# Mutating a minibinder against a bacterial CoA-binding protein

The starting design is an 88-residue minibinder that rests its second and third helices against the target, a bacterial CoA-binding domain-containing protein. All structures and binding outcomes here come from computation, and none has been measured.

Target sequence: METVAVVGASPLKDRYSNKAINMLNEYGHTPVPIAFKHKTIEGETVYQGLSDIPHPIDTVTMYVGVPRQEKIIKDILALKPKRVIFNPNTENPAVYDRLRSAGIQVQEACTLVLLKTNQY

Starting design: SKKYLNKNFTKEDVKKTFEKIRKKYMKSEKDKEDFKFLVKNIILALEKHSSNPEKARKTIEAAIEIYAEGFPKKVVKKIRKEAEKFLQ

A model of the two together, with the target as the first chain:
């Protein structure tokens, strides 16, 4: 079971990042929402940035597009999670070699599909 | 364009097939966006599981359940039928 940072978290139920928070909880993981707004999302404490998380993170799941990723990638490199999942429409091939060279697994996948198919 | 999907088709063949469905049936911006994500997941499943049709099928069905939830059953049936052609 993992601690999972959800970057681009939303309290809106129709957003895929919101569904990911709920499904991660359902599958016995601990989601850690990252968003600029809100104190809680789906009962979880929200942090404004990856650097604000007071504990290690196993996986970062990305739900923000490339234009918003620059600082996030720097924070991931400092955080050194085991893995980053780039969900559909968040792919950023330009950074993959940097992440991999730092020992971080890079995966292009839908987190919800991975969970539902036991491929997480 | 490569034929590394382990079949006599390419990524472009898959995109072209589903573009016909998008043009005919996807009306709202939300449906178009959900369909775009669905097609990306179909392509990923076919690439990642190119030697395991059953795993590709399960992955594609999960994507349909997630992204095509709001689509009419007729459209979902057509999506499944077209995806199955790439799994044979």

From helix 2, the binder's D34 hydrogen-bonds to target Y16, F37 lies against target Y16, P88 and N89, and K40 pairs with target E91. From helix 3, I66 and Y67 gather around target Y16, while E65 pairs with target K116. The binder's H49 and T59 hydrogen-bond to target Q119, and its E69 pairs with target K19.

Each candidate carries mutations in the binder and is compared with the baseline, the best design so far.

## A62→P

What does proline do within helix 3? Computed binding goes down sharply. A62 only grazes target V113, K116 and T117. Proline presses against the last two, but the binder's K55 and E65 lose packing contacts. Lacking a backbone NH, proline probably distorts the helix.

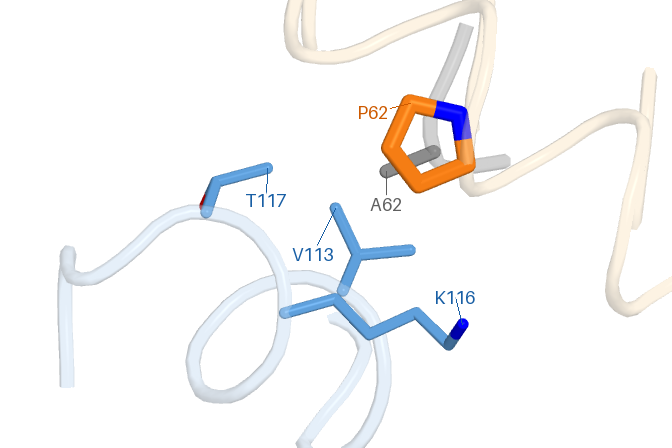
A62→P beside target V113, K116 and T117, with the old side chain gray, the new one orange and target residues blue. These views use one predicted model apiece and draw its polar contacts as dashes; the text counts only contacts that most of the models share.

## N41→Y

How does an aromatic ring fare in helix 2? This candidate scores below the baseline. N41 brushes target P88, C110 and V113, whereas tyrosine packs against A109, C110 and V113 and hydrogen-bonds to the C110 backbone. Those added contacts don't explain the decline, though the ring may be too bulky.

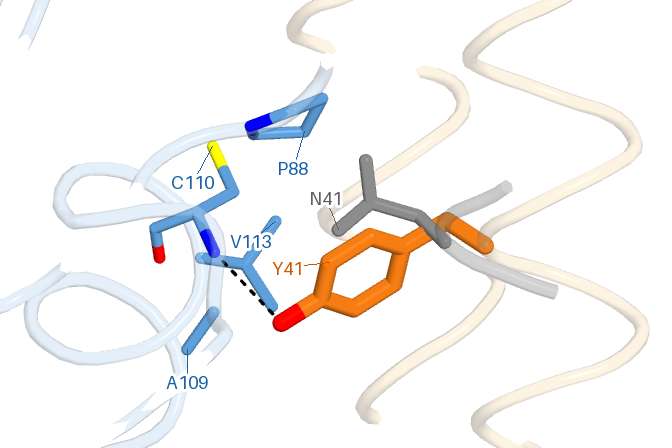
N41→Y with target P88, A109, C110 and V113.

## T59→G and A62→W

What if helix 3 loses one side chain and enlarges another? The candidate scores far below the baseline, and no reliable bound arrangement emerges. Glycine cannot make threonine's hydrogen bond to target Q119, and tryptophan may crowd the space alanine occupied. Either could be responsible.

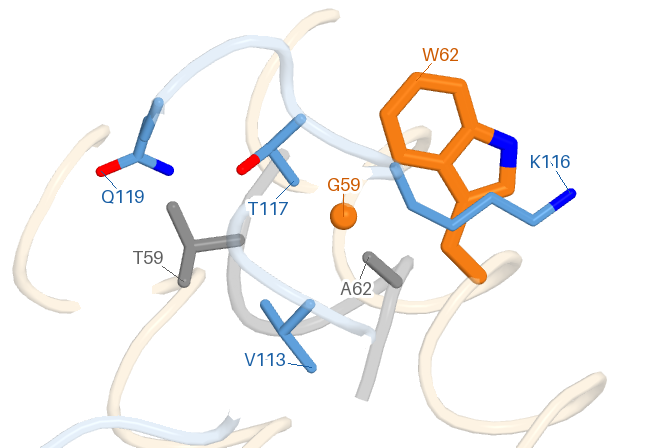
T59→G and A62→W with target V113, K116, T117 and Q119.

## K40→L and I66→G

What follows from changing both interface helices? Computed binding goes down steeply, leaving the binder's placement uncertain. Leucine lacks the charge that paired with target E91, and glycine gives up isoleucine's packing against target Y16, L112, V113 and K116. The two effects cannot be separated.

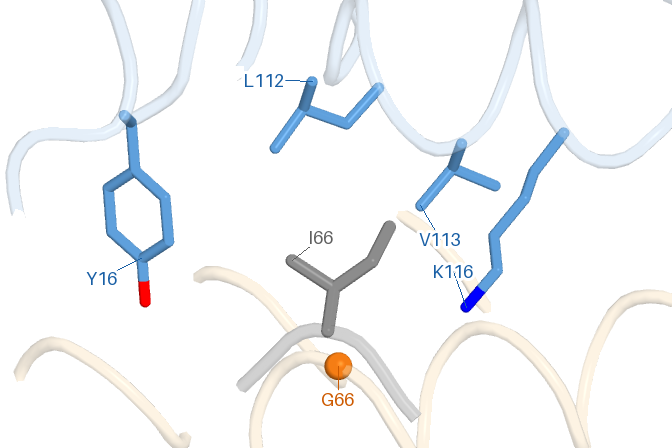
I66→G with target Y16, L112, V113 and K116.

## L44→E and K48→R

Does helix 2 suit this pair of charged residues? It scores far below the baseline. Arginine trades lysine's light contacts for a hydrogen bond to the backbone of target E108. Glutamate, like leucine, just reaches E108, so repulsion between the acids is a plausible but unisolated cause.

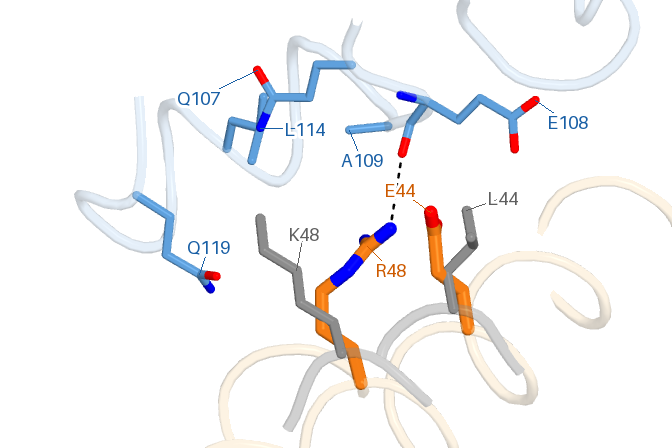
L44→E and K48→R with target Q107, E108, A109, L114 and Q119.

## K40→R and H49→Q

Can similar polar residues stand in for these two? Computed binding goes down. Arginine stays positive but loses the salt bridge to target E91, and glutamine, in the loop between the helices, drops histidine's hydrogen bond to target Q119. Side-chain geometry seems to matter alongside charge.

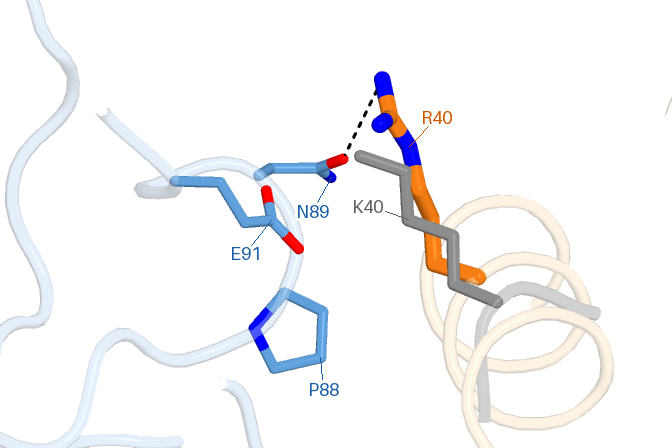
K40→R with target P88, N89 and E91.

## S1→G and K58→E

What comes of trimming the first residue and reversing a charge on helix 3? This candidate scores above the baseline and replaces it. Position 1 has no lasting target contact, and position 58 skims target T117 before and after. Elsewhere, the binder's K36 and K48 gain hydrogen bonds to target N89 and Q119, respectively. The effect may be indirect, and both mutations carry forward without individual credit.

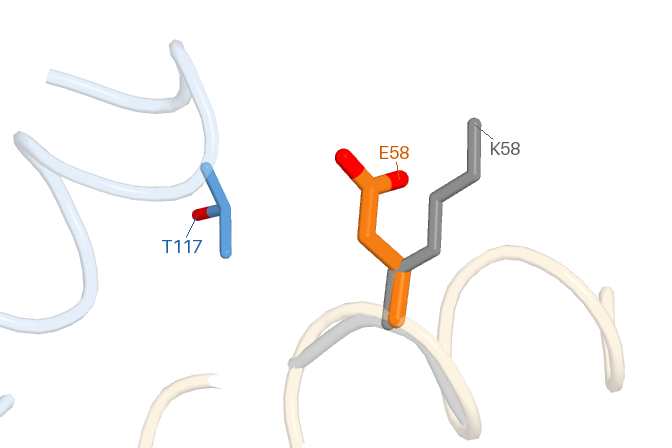
K58→E beside target T117.

## K40→A

Can alanine serve at position 40? Computed binding goes down. In the baseline, lysine lies against target P88, hydrogen-bonds to N89 and pairs with E91. Alanine retains only a faint touch on P88, and the binder's K36 also releases N89. Tested alone, the mutation suggests that lysine's reach and charge matter.

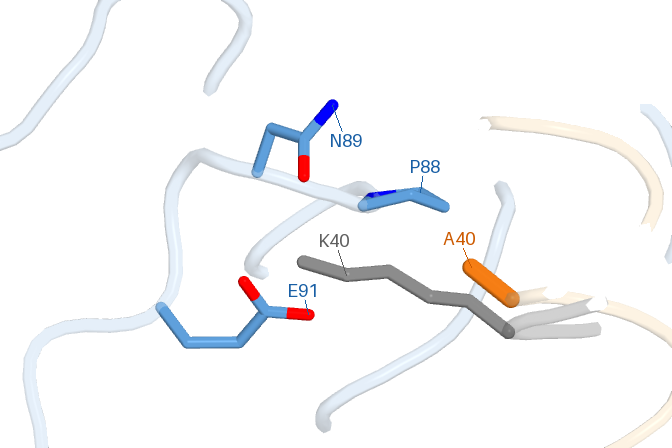
K40→A with target P88, N89 and E91.

## E58→K and E65→T

What happens when helix 3 gives up two acids? The result scores below the baseline. Position 58 still grazes target T117. Threonine keeps glutamate's packing against target K116 but cannot form its salt bridge, and the binder's K36 loses its hydrogen bond. The missing charge pair may contribute, as may the reversion at 58.

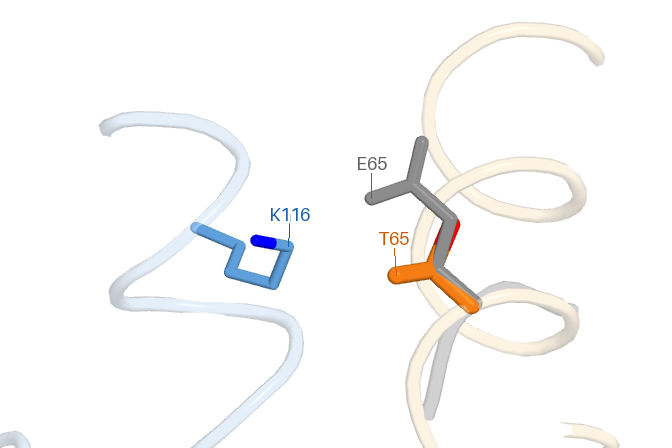
E65→T beside target K116.

## E69→F

How does a hydrophobic residue do in the loop after helix 3? Computed binding goes down. Glutamate forms a salt bridge with target K19, while phenylalanine finds no stable partner. This spot appears to need a complementary charge.

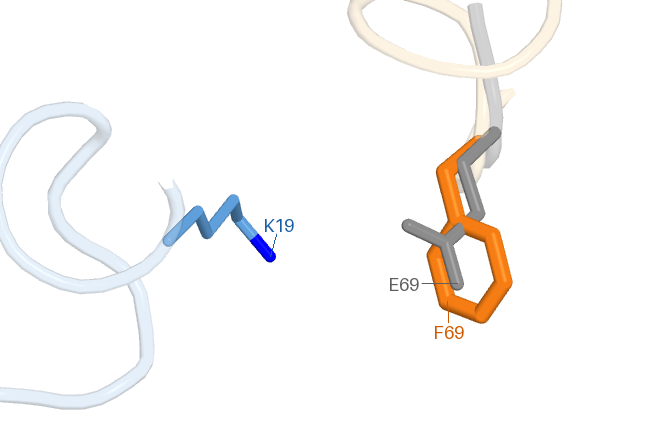
E69→F beside target K19.

## K40→S and H49→N

Will shorter polar side chains do the same jobs? The candidate scores far below the baseline. Serine loses lysine's contacts with target P88, N89 and E91, and asparagine loses histidine's bond to Q119. Hydrogen bonds from the binder's K36 and K48 vanish too. Both replacements probably fall short of their partners.

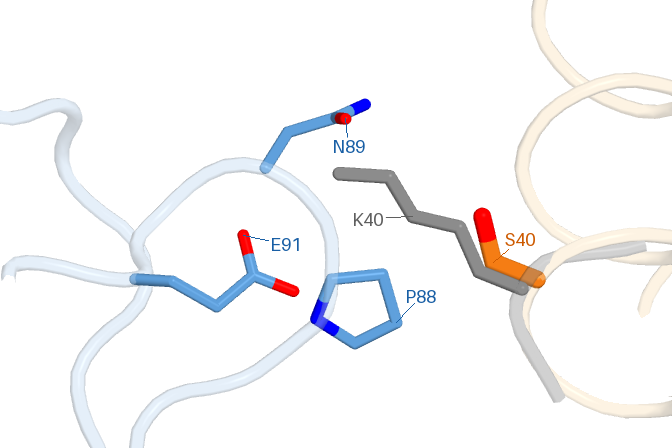
K40→S with target P88, N89 and E91.

## F37→A

What is the effect of removing a ring from helix 2? Computed binding goes up, making this the new baseline. Phenylalanine touched target Y16, P88 and N89, and alanine keeps only P88. The binder's A62 now packs against target K116, while E65 stops doing so and K36 loses its hydrogen bond. The contacts alone don't explain the gain, but less bulk may let the helices settle more comfortably.

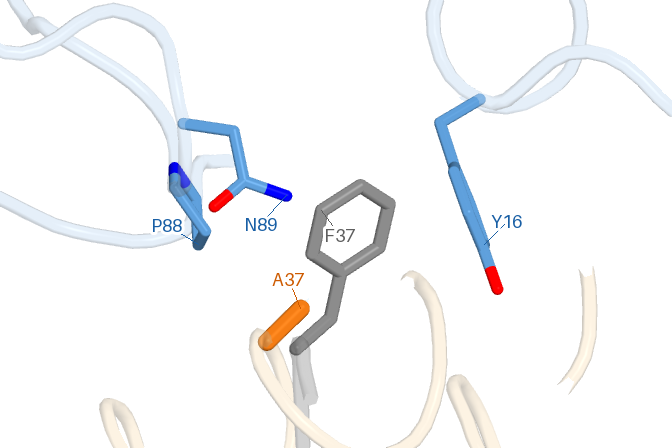
F37→A with target Y16, P88 and N89.

## N41→V

How does a small branched side chain fare at 41? It scores above the baseline and is carried forward. Asparagine's glancing contacts give way to packing against target V113, and the binder's E58 settles against target T117. Valine probably suits this nonpolar patch better than an amide, without tyrosine's bulk.

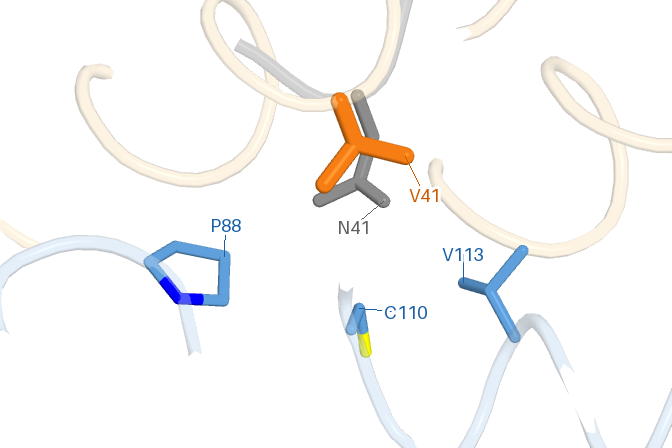
N41→V with target P88, C110 and V113.

## V41→I

Does one more carbon matter? Computed binding stays about level, so valine remains. Isoleucine extends the packing from target V113 to P88 and C110. The site seems to accept either aliphatic residue, with no clear reward for the extra contact.

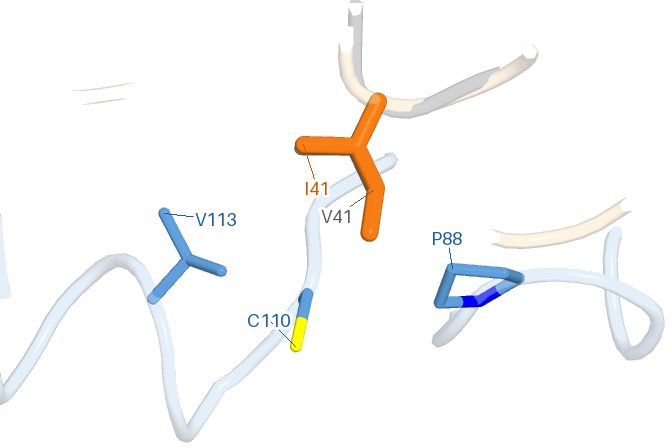
V41→I with target P88, C110 and V113.

## E58→G and I66→K

What do glycine and lysine bring to helix 3? Computed binding goes down a long way. Lysine leaves isoleucine's site among target Y16, L112, V113 and K116 for M23, and glycine scarcely reaches T117. The binder's K48, K55 and E65 all lose polar contacts. A positive charge may fit poorly beside target K116, and glycine may loosen the helix.

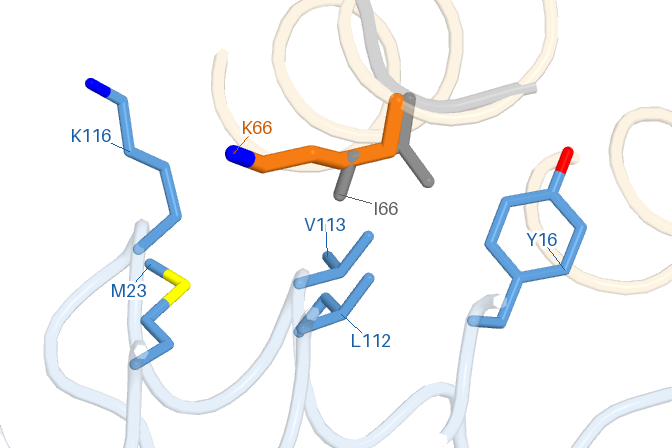
I66→K with target Y16, M23, L112, V113 and K116.

## I66→N

Can a neutral polar residue occupy that site? It scores about even with the baseline, which keeps isoleucine. Asparagine holds on to target Y16 and L112 but loses V113 and K116, while the binder's E33 gains a hydrogen bond to target N89, perhaps compensating. Position 66 apparently need not be hydrophobic.

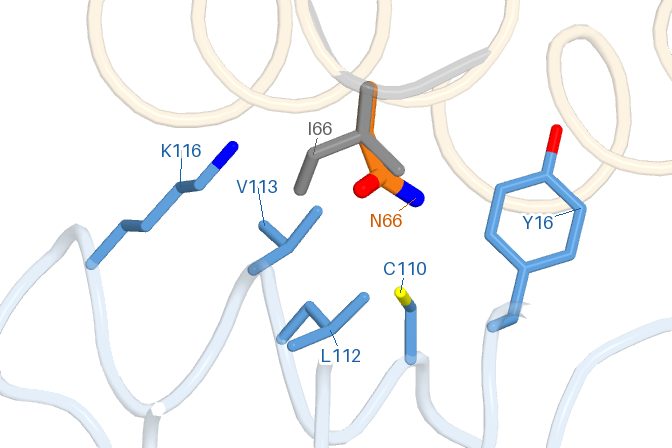
I66→N with target Y16, C110, L112, V113 and K116.

## K36→H

What does histidine change at this helix 2 position? Computed binding barely moves, and lysine stays. Both side chains only brush target N89, so there seems to be little at stake.

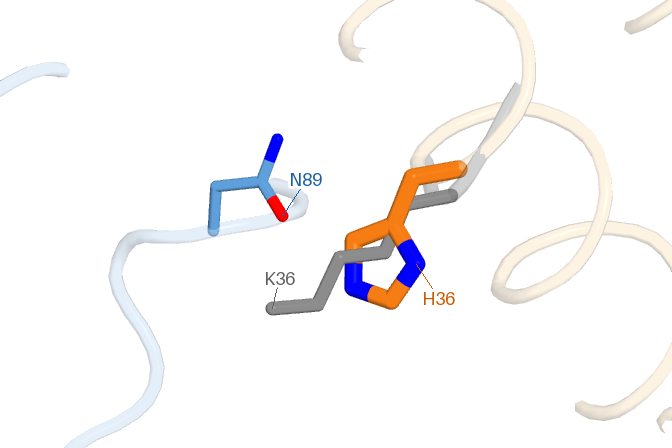
K36→H beside target N89.

## K36→N

And asparagine in the same place? This candidate scores roughly level and is not adopted. Even the faint contact with target N89 disappears, suggesting that position 36 contributes little to this baseline.

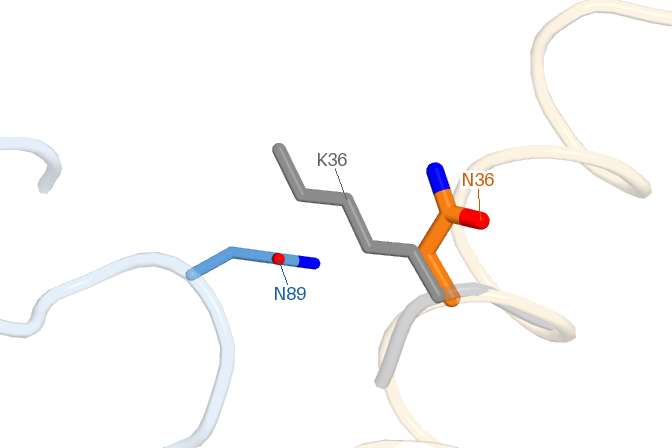
K36→N beside target N89.

## K36→R and L44→R

What do two arginines on helix 2 achieve? Computed binding is essentially unchanged, and the baseline stands. R36 still just touches target N89. Where leucine skimmed target E108 and A109, R44 forms salt bridges with E91 and E108. The charges match, but the cost of taking water away from them may offset the benefit.

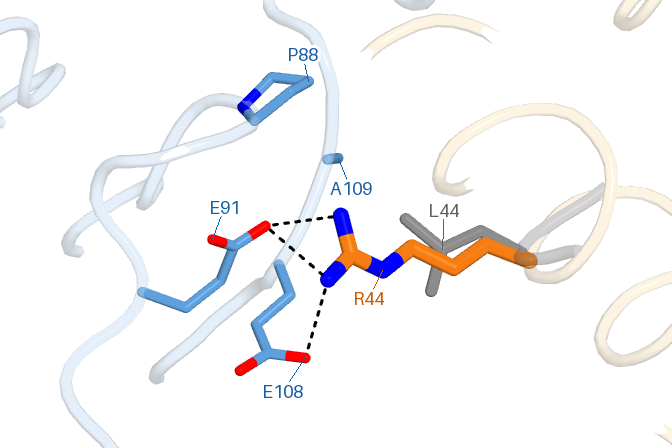
L44→R with target P88, E91, E108 and A109.

## The resulting design

The best design combines S1→G, F37→A, N41→V and K58→E. It scores far above the start, with a confidently predicted interface.

Final sequence: GKKYLNKNFTKEDVKKTFEKIRKKYMKSEKDKEDFKALVKVIILALEKHSSNPEKARETIEAAIEIYAEGFPKKVVKKIRKEAEKFLQ

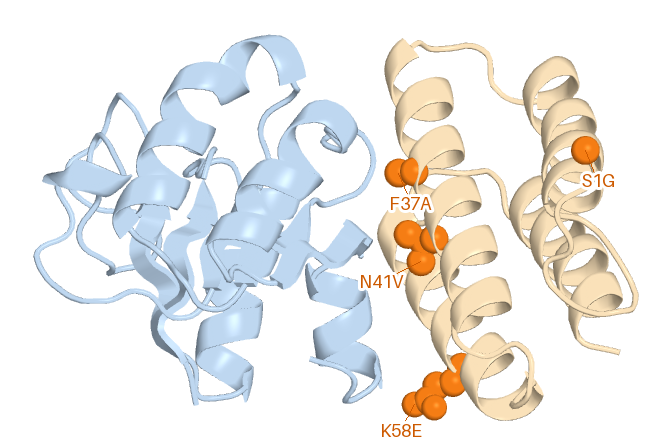
The final complex, with the target pale blue, the binder pale orange and side chains that differ from the start as orange spheres.

## What this target wants from a binder

The predictions favor modest side chains on helix 2: alanine at 37 against target P88, and valine or isoleucine at 41 against V113. On helix 3, A62 lies against target K116, while I66 and Y67 cover Y16. Asparagine is also tolerated at 66.

Around this center, they favor lysine at 40 for target N89 and E91, glutamate at 69 for K19 and, less certainly, glutamate at 65 for K116. The binder's D34 hydrogen-bonds to target Y16, and its K48, H49 and T59 to Q119, although none was tested alone. Position 36 is permissive.

The predictions argue against aromatic rings at 37, 41 and 69, proline at 62, and shortening K40. Paired mutations also cast doubt on glycine in helix 3, tryptophan at 62, lysine at 66 and an acid at 44. Extra contacts alone do not reliably raise computed binding.